The target is a bacterial protein with a cupin type-2 domain, a fold built around a small barrel of β-strands. The binder was an antibody Fv, made of heavy (HC) and light (LC) variable domains, each numbered sequentially along its chain.

Target sequence: MFIFHKETTLEDLGNGVTRRILAHDGKMMAVEVNFEQGAIGPMHNHPHEQLTYVLSGEFEFTIGEEKHVVRAGDTLYKRPNIMHGCVCLKPGTLLDTFTPVREDFLKA

Starting design: VH: QVQLVQSGAEVKKPGASVKVSCKASGYTFSYGIIHWVRQAPGQGLEWMGRILFGAGNTKYAPRLQDRVTMTRDTSTSTVYMELSSLRSEDTAVYYCASETPLGEYWGQGTTVTVSS VL: DVVMTQSPLSLPVTLGQPASISCKSSQSVVHSEGYNQLNWFQQRPGQSPRRLIYQISHRDPGVPDRFSGSGSGTDFTLKISRVEAEDVGVYYCLQGGLNQRLFGQGTRLEIK

Computed backbone of the complex, before any changes:
């Protein structure tokens, strides 16, 4: 399966955050999330495992009790149901990957 | 530790403007979403709008968008809400609220009284 | 626009008894990374609002475990398992995260 970026839909999540659902099949899903400076990824959890690659920008992430600033090239692992959130310090983009597929993102 | 301190009570005449300030201390206020919410006497909460502190972008409630302006000063960690063309129904307590990944914090409120 | 409707608007409760407050959204609340948050707030007499519950069911720090939130889609509930005197106040549901914050009308909880 090929998913071409120009053919994806940019969804406005509000408050300076946008998202593109990328490739997803079987047990895996990739999602692009874009942040304006100061925008927030609210603290939340979900049963899906999540690996995040910072494509660009600078973010302060909270994962459980840990807080770190991360930048392009850094990766983050979020175990099932761990509370996590972020603040965008410099405008940027995250590549979020999930297993299993986030079916809740596919219901429009 | 986020603390939000708002400017003092105001008494205004119809047709005037009011500008309320909200000063934060703490690291998280320099980033995040700052909301303004008002509460008329005996009434519920009404969201007025929000400003992204970092980018300065605003979004206003449709009912108020022609009369409200929100700004921020990054050097003093302060946000401002200005409401113009005041009417008696604008008499309310005005709150700022900071939405952060770590929690949500509210100012003490600023009473604005509009009377002729 | 999304409308948040609470019931009841007035809730007299005997001390020590459970209480339940309903919040209904006119549109389905989509929970995607917490951006379509459904939150509950408490406002005690003479005080600023305080968030109790975020993202449907998560308690804020310092919120007693007698408070719980649940629900999905358009229907959400705040429960207090055993009402105490300090719980007197007005409770608001809120849908946030989509460039707006939309409050319910409020439910006034009183001890009878």

The site was mostly strands and loops. In the starting model, the HC lay against the target's N15, the stretch from E36 to I40, and V87 and L89. The LC covered L13 on one side and reached P42, H44, R102 and F105 on the other. All structures and outcomes here were computed, and none has been checked by experiment.

Each variant was compared with its parent, the best design up to that point. Below, binder residues carry an HC or LC label, and other numbered residues belong to the target.

## HC position 33

When I to V at position 33 was introduced into the HC, predicted binding was greatly weakened. This CDR-H1 isoleucine had packed against the target's N15 and I40. Valine keeps the branched shape but is one carbon shorter, so it may have failed to reach them. The variant could not be placed reliably on the target, which leaves that explanation an inference. The parent stayed.

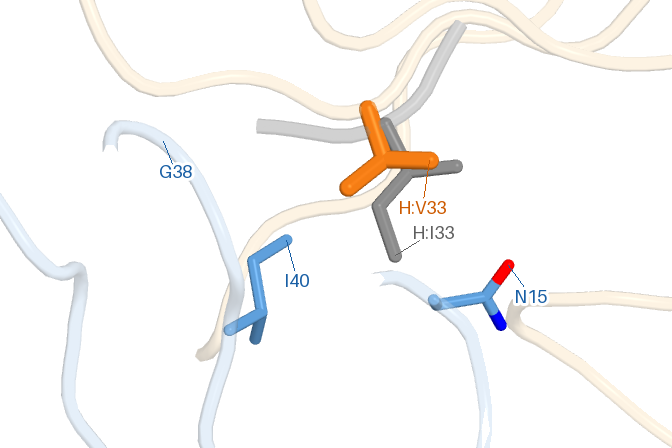
HC I to V at position 33, laid onto the parent's pose near N15, G38 and I40, with the old side chain gray, the new one orange and target residues blue. Here and below, any dashes link polar atoms that lie close in one sampled model; the text counts only contacts that most of the models share.

## HC position 50

The variant with R to K at position 50 of the HC probably bound far worse, according to the model. HC R50, in CDR-H2, had hydrogen-bonded to N15, and the lysine version found no convincing pose. Lysine preserves the positive charge but lacks arginine's longer reach and flat array of hydrogen-bond donors. Charge alone was evidently not enough, and arginine was kept.

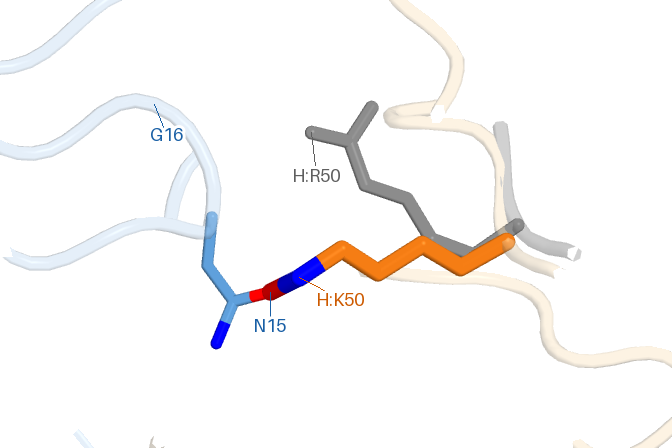
HC R to K at position 50, with the target's N15 and G16.

## LC positions 34 and 99

According to the prediction, G to R at position 34 together with N to V at position 99 of the LC made the binder worse at holding the target. LC G34, in CDR-L1, had only grazed P42 and H44. LC N99, in CDR-L3, had packed on G14 and hydrogen-bonded to the backbone of N15.

Arginine may have been too bulky, and a valine side chain cannot form a hydrogen bond. With no dependable model of the complex, neither could be singled out, and both were dropped.

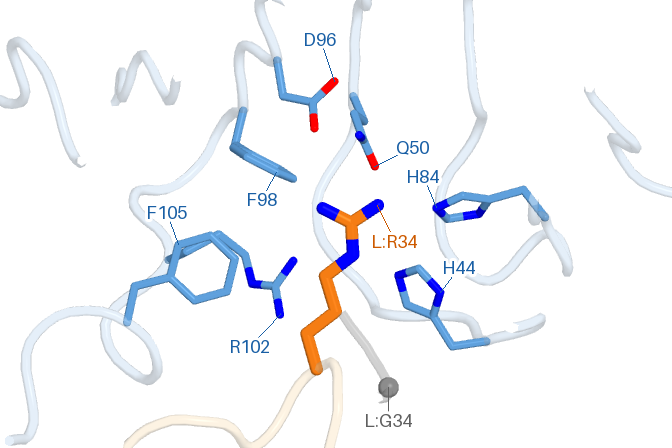
LC G to R at position 34, laid onto the parent's pose, with target residues including H44, D96, R102 and F105.

## HC position 100

Predicted binding strength for T to G at position 100 of the HC seemed far lower than for the parent. The threonine had only brushed I40, so direct contact explains little. Glycine makes a backbone more flexible and may have loosened CDR-H3, where the neighboring HC P101 packed on I40 and V87. No clear pose emerged to test this idea, and threonine remained.

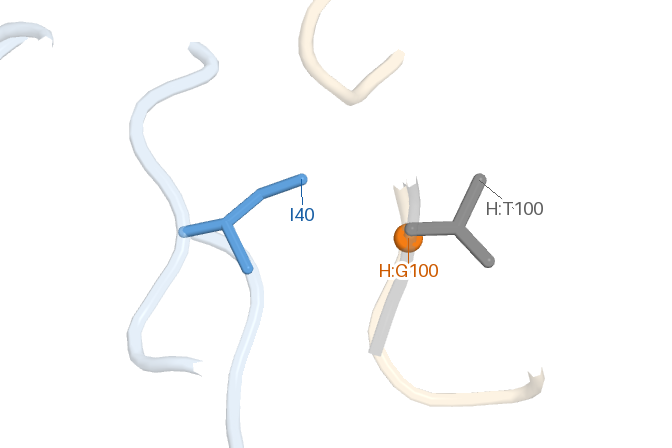
HC T to G at position 100, beside the target's I40.

## HC position 52

The variant with L to N at position 52 of the HC showed sharply reduced binding in the prediction. This CDR-H2 leucine had rested against N15, while the variant had no trustworthy placement. Asparagine is similar in size, but its amide is costly to bury without hydrogen-bond partners. The position seemed to need nonpolar packing even against a polar target residue. The replacement was discarded.

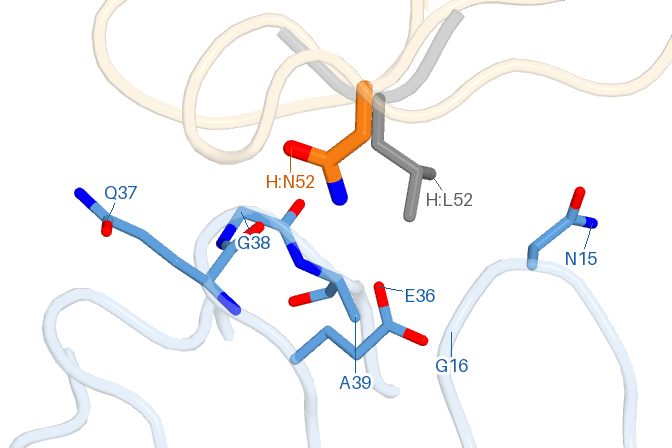
HC L to N at position 52, laid onto the parent's pose near the target's N15, G16 and E36 to A39.

## HC position 99

When E to R at position 99 was introduced into the HC, modelled binding fell steeply. The glutamate, in CDR-H3, had made only marginal contact with I40. Arginine reversed the charge and added length beside a hydrophobic residue, which could have crowded the interface or disturbed the loop. The binder's position became too uncertain to tell, and the parent was retained.

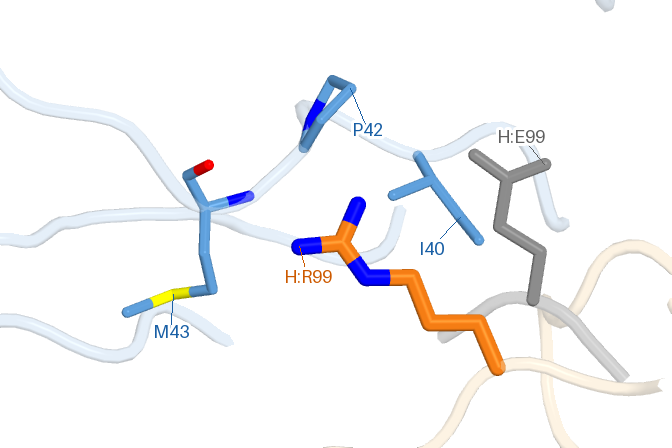
HC E to R at position 99, laid onto the parent's pose near the target's I40, P42 and M43.

## HC positions 33 and 52

The variant combining I to L at position 33 with L to F at position 52 of the HC was predicted to bind much worse. Both original side chains had packed on N15, and HC I33 also on I40. The replacements were still hydrophobic, but leucine moves the branch point and phenylalanine adds a broad ring. The failure to reach a credible pose suggests that shape mattered, though either change could have been responsible. Neither was kept.

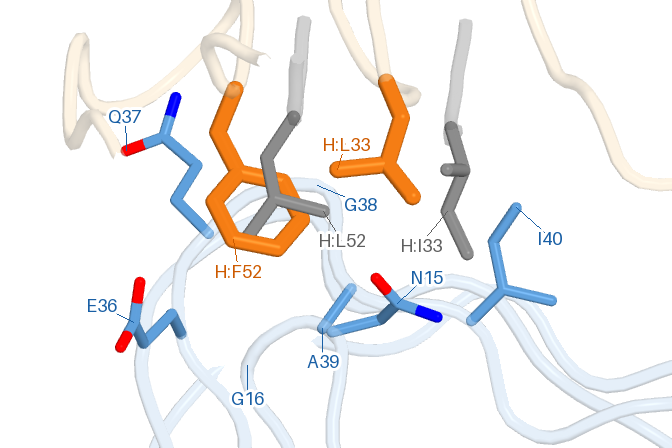
HC I to L at position 33 and L to F at position 52, with the target's N15, G16 and E36 to I40.

## HC position 55 and LC position 31

According to the prediction, A to S at position 55 of the HC with H to K at position 31 of the LC made the binder better at holding the target. HC A55, in CDR-H2, had met the target through a backbone-to-backbone hydrogen bond with Q37. Serine's hydroxyl formed a hydrogen bond to E36, whose carboxylate is a good acceptor. Elsewhere, HC P101 lost its packing on V87.

LC position 31, in CDR-L1, had no consistent target contact with either side chain. The serine offers the more visible explanation, but it was never tested alone. Both replacements went into the new parent.

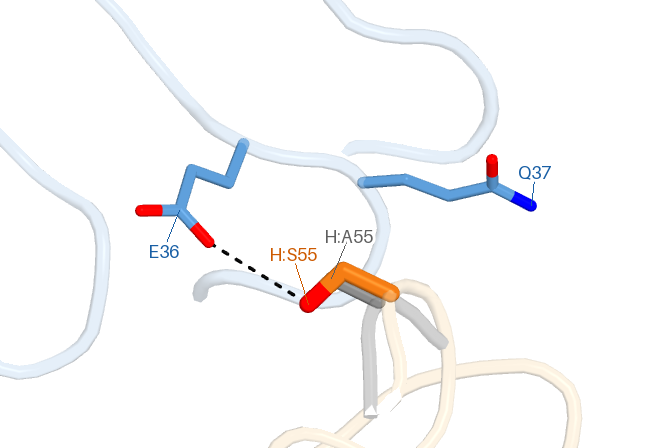
HC A to S at position 55, with the target's E36 and Q37.

## HC position 31 and LC position 58

With Y to R at position 31 of the HC and H to N at position 58 of the LC, predicted binding strength seemed about level with the parent's. HC Y31, in CDR-H1, had packed on G38 and V87. Arginine packed on V87 and L89 and formed a salt bridge with E60. In CDR-L2, asparagine gave up the histidine's faint contact with N45 and M83.

Packing appeared between HC L52 and E36, HC P101 and V87, and LC N99 and G14, but the backbone hydrogen bond between HC G32 and G38 disappeared. Gains and losses may have cancelled, and the parent stayed.

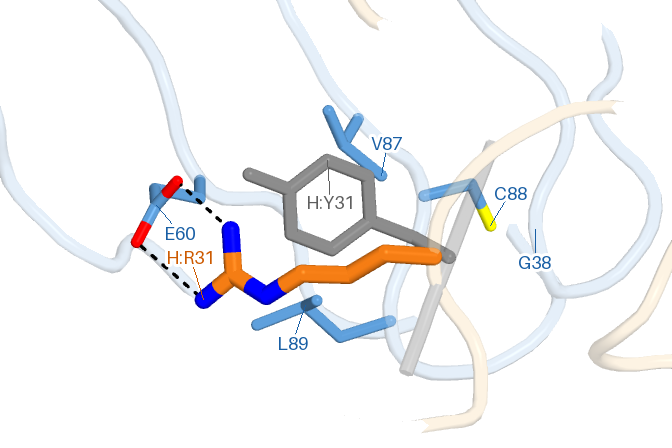
HC Y to R at position 31, with the target's G38, E60 and V87 to L89.

## LC position 101

The variant with R to N at position 101 of the LC showed reduced predicted binding. Neither side chain at this CDR-L3 position touched the target consistently. Elsewhere, LC Q55 lost a hydrogen bond to the backbone of M43, while LC Q37 gained one to the backbone of L13, HC L52 packed on E36 and LC H58 on H44. These mixed shifts do not explain the decline. Arginine stayed in place.

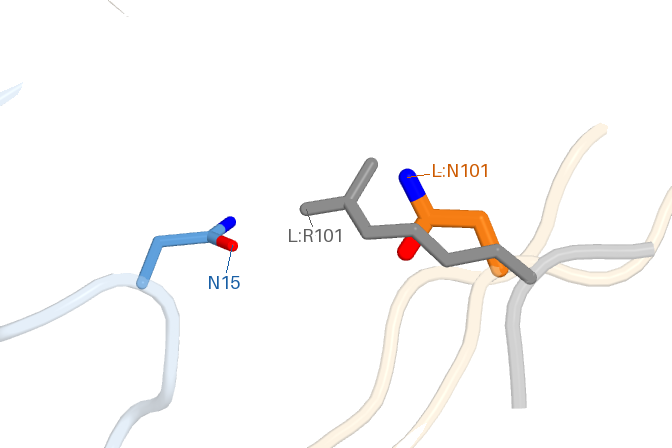
LC R to N at position 101, with the target's N15.

## LC position 98

When L to I at position 98 was introduced into the LC, computed binding was weakened. This CDR-L3 leucine had lightly touched D12 and G14, whereas isoleucine packed on D12 and L13. Closer contact therefore brought no benefit. Branching next to the backbone may have suited the loop less well, though the contacts do not establish that. Leucine was retained.

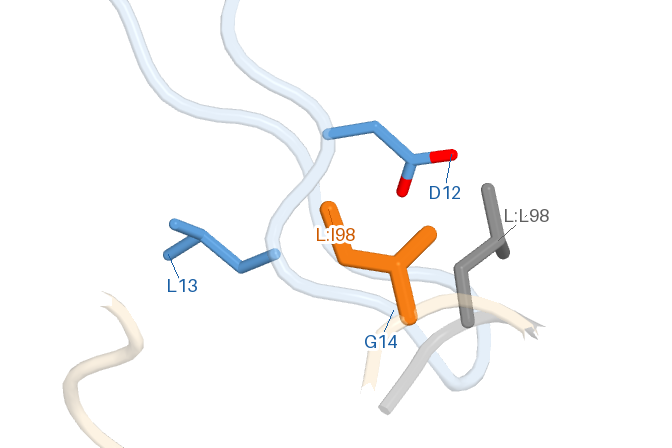
LC L to I at position 98, with the target's D12, L13 and G14.

## HC position 54 and LC position 34

The variant with G to T at position 54 of the HC and G to I at position 34 of the LC probably bound worse, by the prediction. HC G54, in CDR-H2, had skimmed Q37 and G38, and threonine packed on Q37. The LC isoleucine lost the glycine's slight contact with P42 and found no lasting substitute.

HC E99 gained packing on I40, but LC Y35 came away from P42 and LC Q55 lost its bond to the M43 backbone. Glycine permits backbone angles that branched residues resist, so either loop may have been strained. Both glycines were kept.

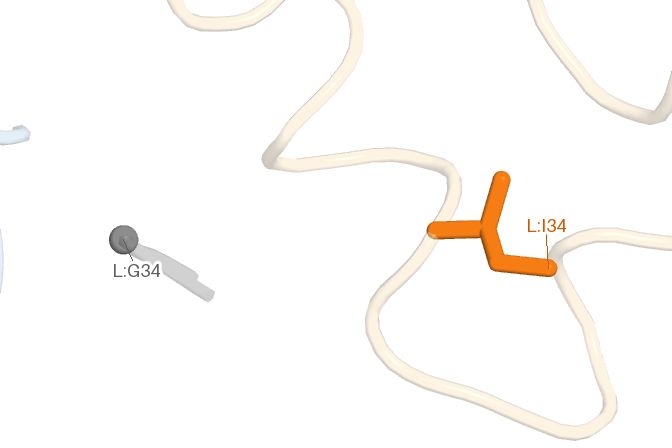
LC G to I at position 34, with the parent laid onto the new pose and no target residue near enough to draw.

## LC position 58

According to the prediction, H to Y at position 58 of the LC made the binder better at holding the target. Histidine had scarcely reached N45 and M83. Tyrosine packed on H44 and M83 and hydrogen-bonded to both the backbone and side chain of N45. Its longer aromatic side chain with a polar tip seemed well suited to this mixed surface.

LC S32 also gained packing on D104, while LC Q55 lost its hydrogen bond to the M43 backbone. This variant became the parent.

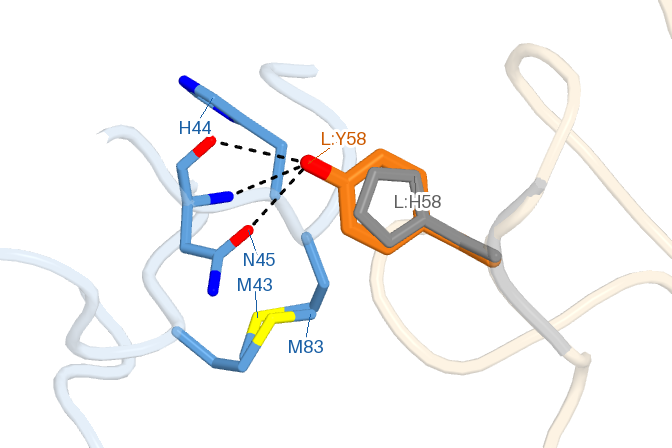
LC H to Y at position 58, with the target's M43, H44, N45 and M83.

## HC position 52 again

Predicted binding strength for L to I at position 52 of the HC seemed higher than for the parent. Leucine had packed on N15, and isoleucine kept that contact while adding E36 and G38, although LC S32 lost its packing on D104.

Unlike the earlier asparagine and phenylalanine, isoleucine preserved both size and aliphatic character. Its different branching apparently fitted better between the two target segments. The replacement was carried forward.

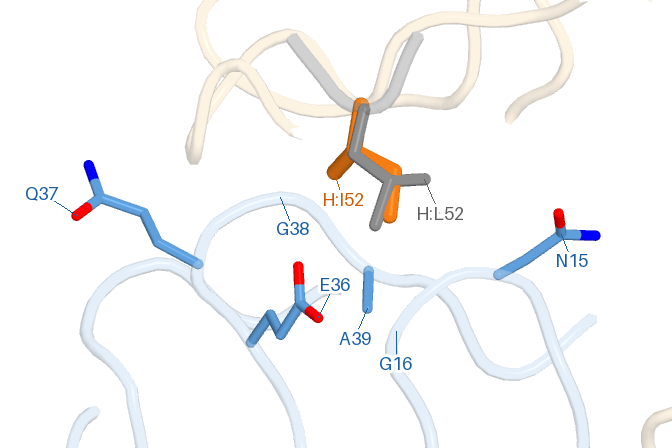
HC L to I at position 52, with the target's N15, G16 and E36 to A39.

## HC position 54 and LC position 54

The variant with G to A at position 54 of the HC and Y to I at position 54 of the LC showed greatly reduced binding in the model. Alanine packed on Q37, where glycine had only skirted Q37 and G38. LC Y54, a framework residue, had packed on M43 and hydrogen-bonded to its backbone. Isoleucine lost that bond and hardly reached M43.

HC S55 also lost its backbone hydrogen bond with Q37, and HC E99 its packing on I40. Either the missing tyrosine or a disturbed CDR-H2 could have been the cause, and neither replacement was kept.

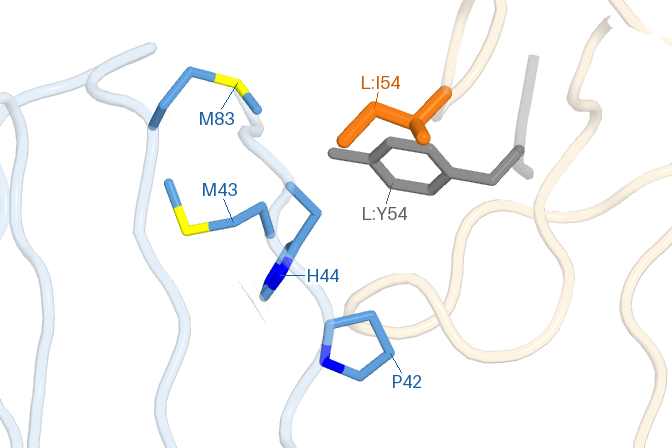
LC Y to I at position 54, with the target's P42, M43, H44 and M83.

## The final design

The best design carried L to I at position 52 and A to S at position 55 of the HC, with H to K at position 31 and H to Y at position 58 of the LC. It was predicted to bind far better than the start, with moderate confidence in the modelled interface.

Final design: VH: QVQLVQSGAEVKKPGASVKVSCKASGYTFSYGIIHWVRQAPGQGLEWMGRIIFGSGNTKYAPRLQDRVTMTRDTSTSTVYMELSSLRSEDTAVYYCASETPLGEYWGQGTTVTVSS VL: DVVMTQSPLSLPVTLGQPASISCKSSQSVVKSEGYNQLNWFQQRPGQSPRRLIYQISYRDPGVPDRFSGSGSGTDFTLKISRVEAEDVGVYYCLQGGLNQRLFGQGTRLEIK

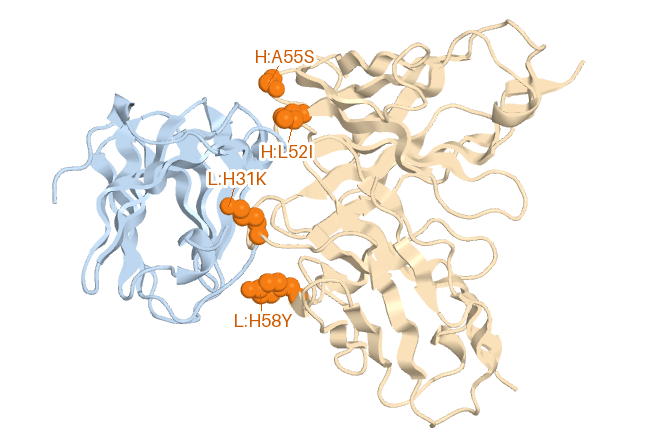
The final complex, with the target pale blue, the binder pale orange and side chains that differ from the start as orange spheres.

## What this target wants

The predictions favored a precise fit around the target's N15 and E36 to I40. That meant isoleucine at HC position 33 against I40, isoleucine at HC position 52 against N15, E36 and G38, and arginine at HC position 50 to hydrogen-bond with N15. The small polar side chains of HC S55 and HC N57 bonded to E36, while HC Y31 covered V87 and L89.

From M43 to N45, the models favored aromatic side chains that could both pack and hydrogen-bond, as LC Y58 and LC Y54 did. LC E33 supplied an acid for H44 and R102, and LC Y35 and LC L98 gave hydrophobic cover to L13.

The predictions argued against shortening HC I33, swapping HC R50 for lysine or putting an amide at HC position 52. They also favored keeping HC E99, HC T100, LC L98 and LC R101, even where direct contact was slight or absent. The glycines at HC position 54 and LC position 34 looked safest left alone, although they were only replaced alongside other changes.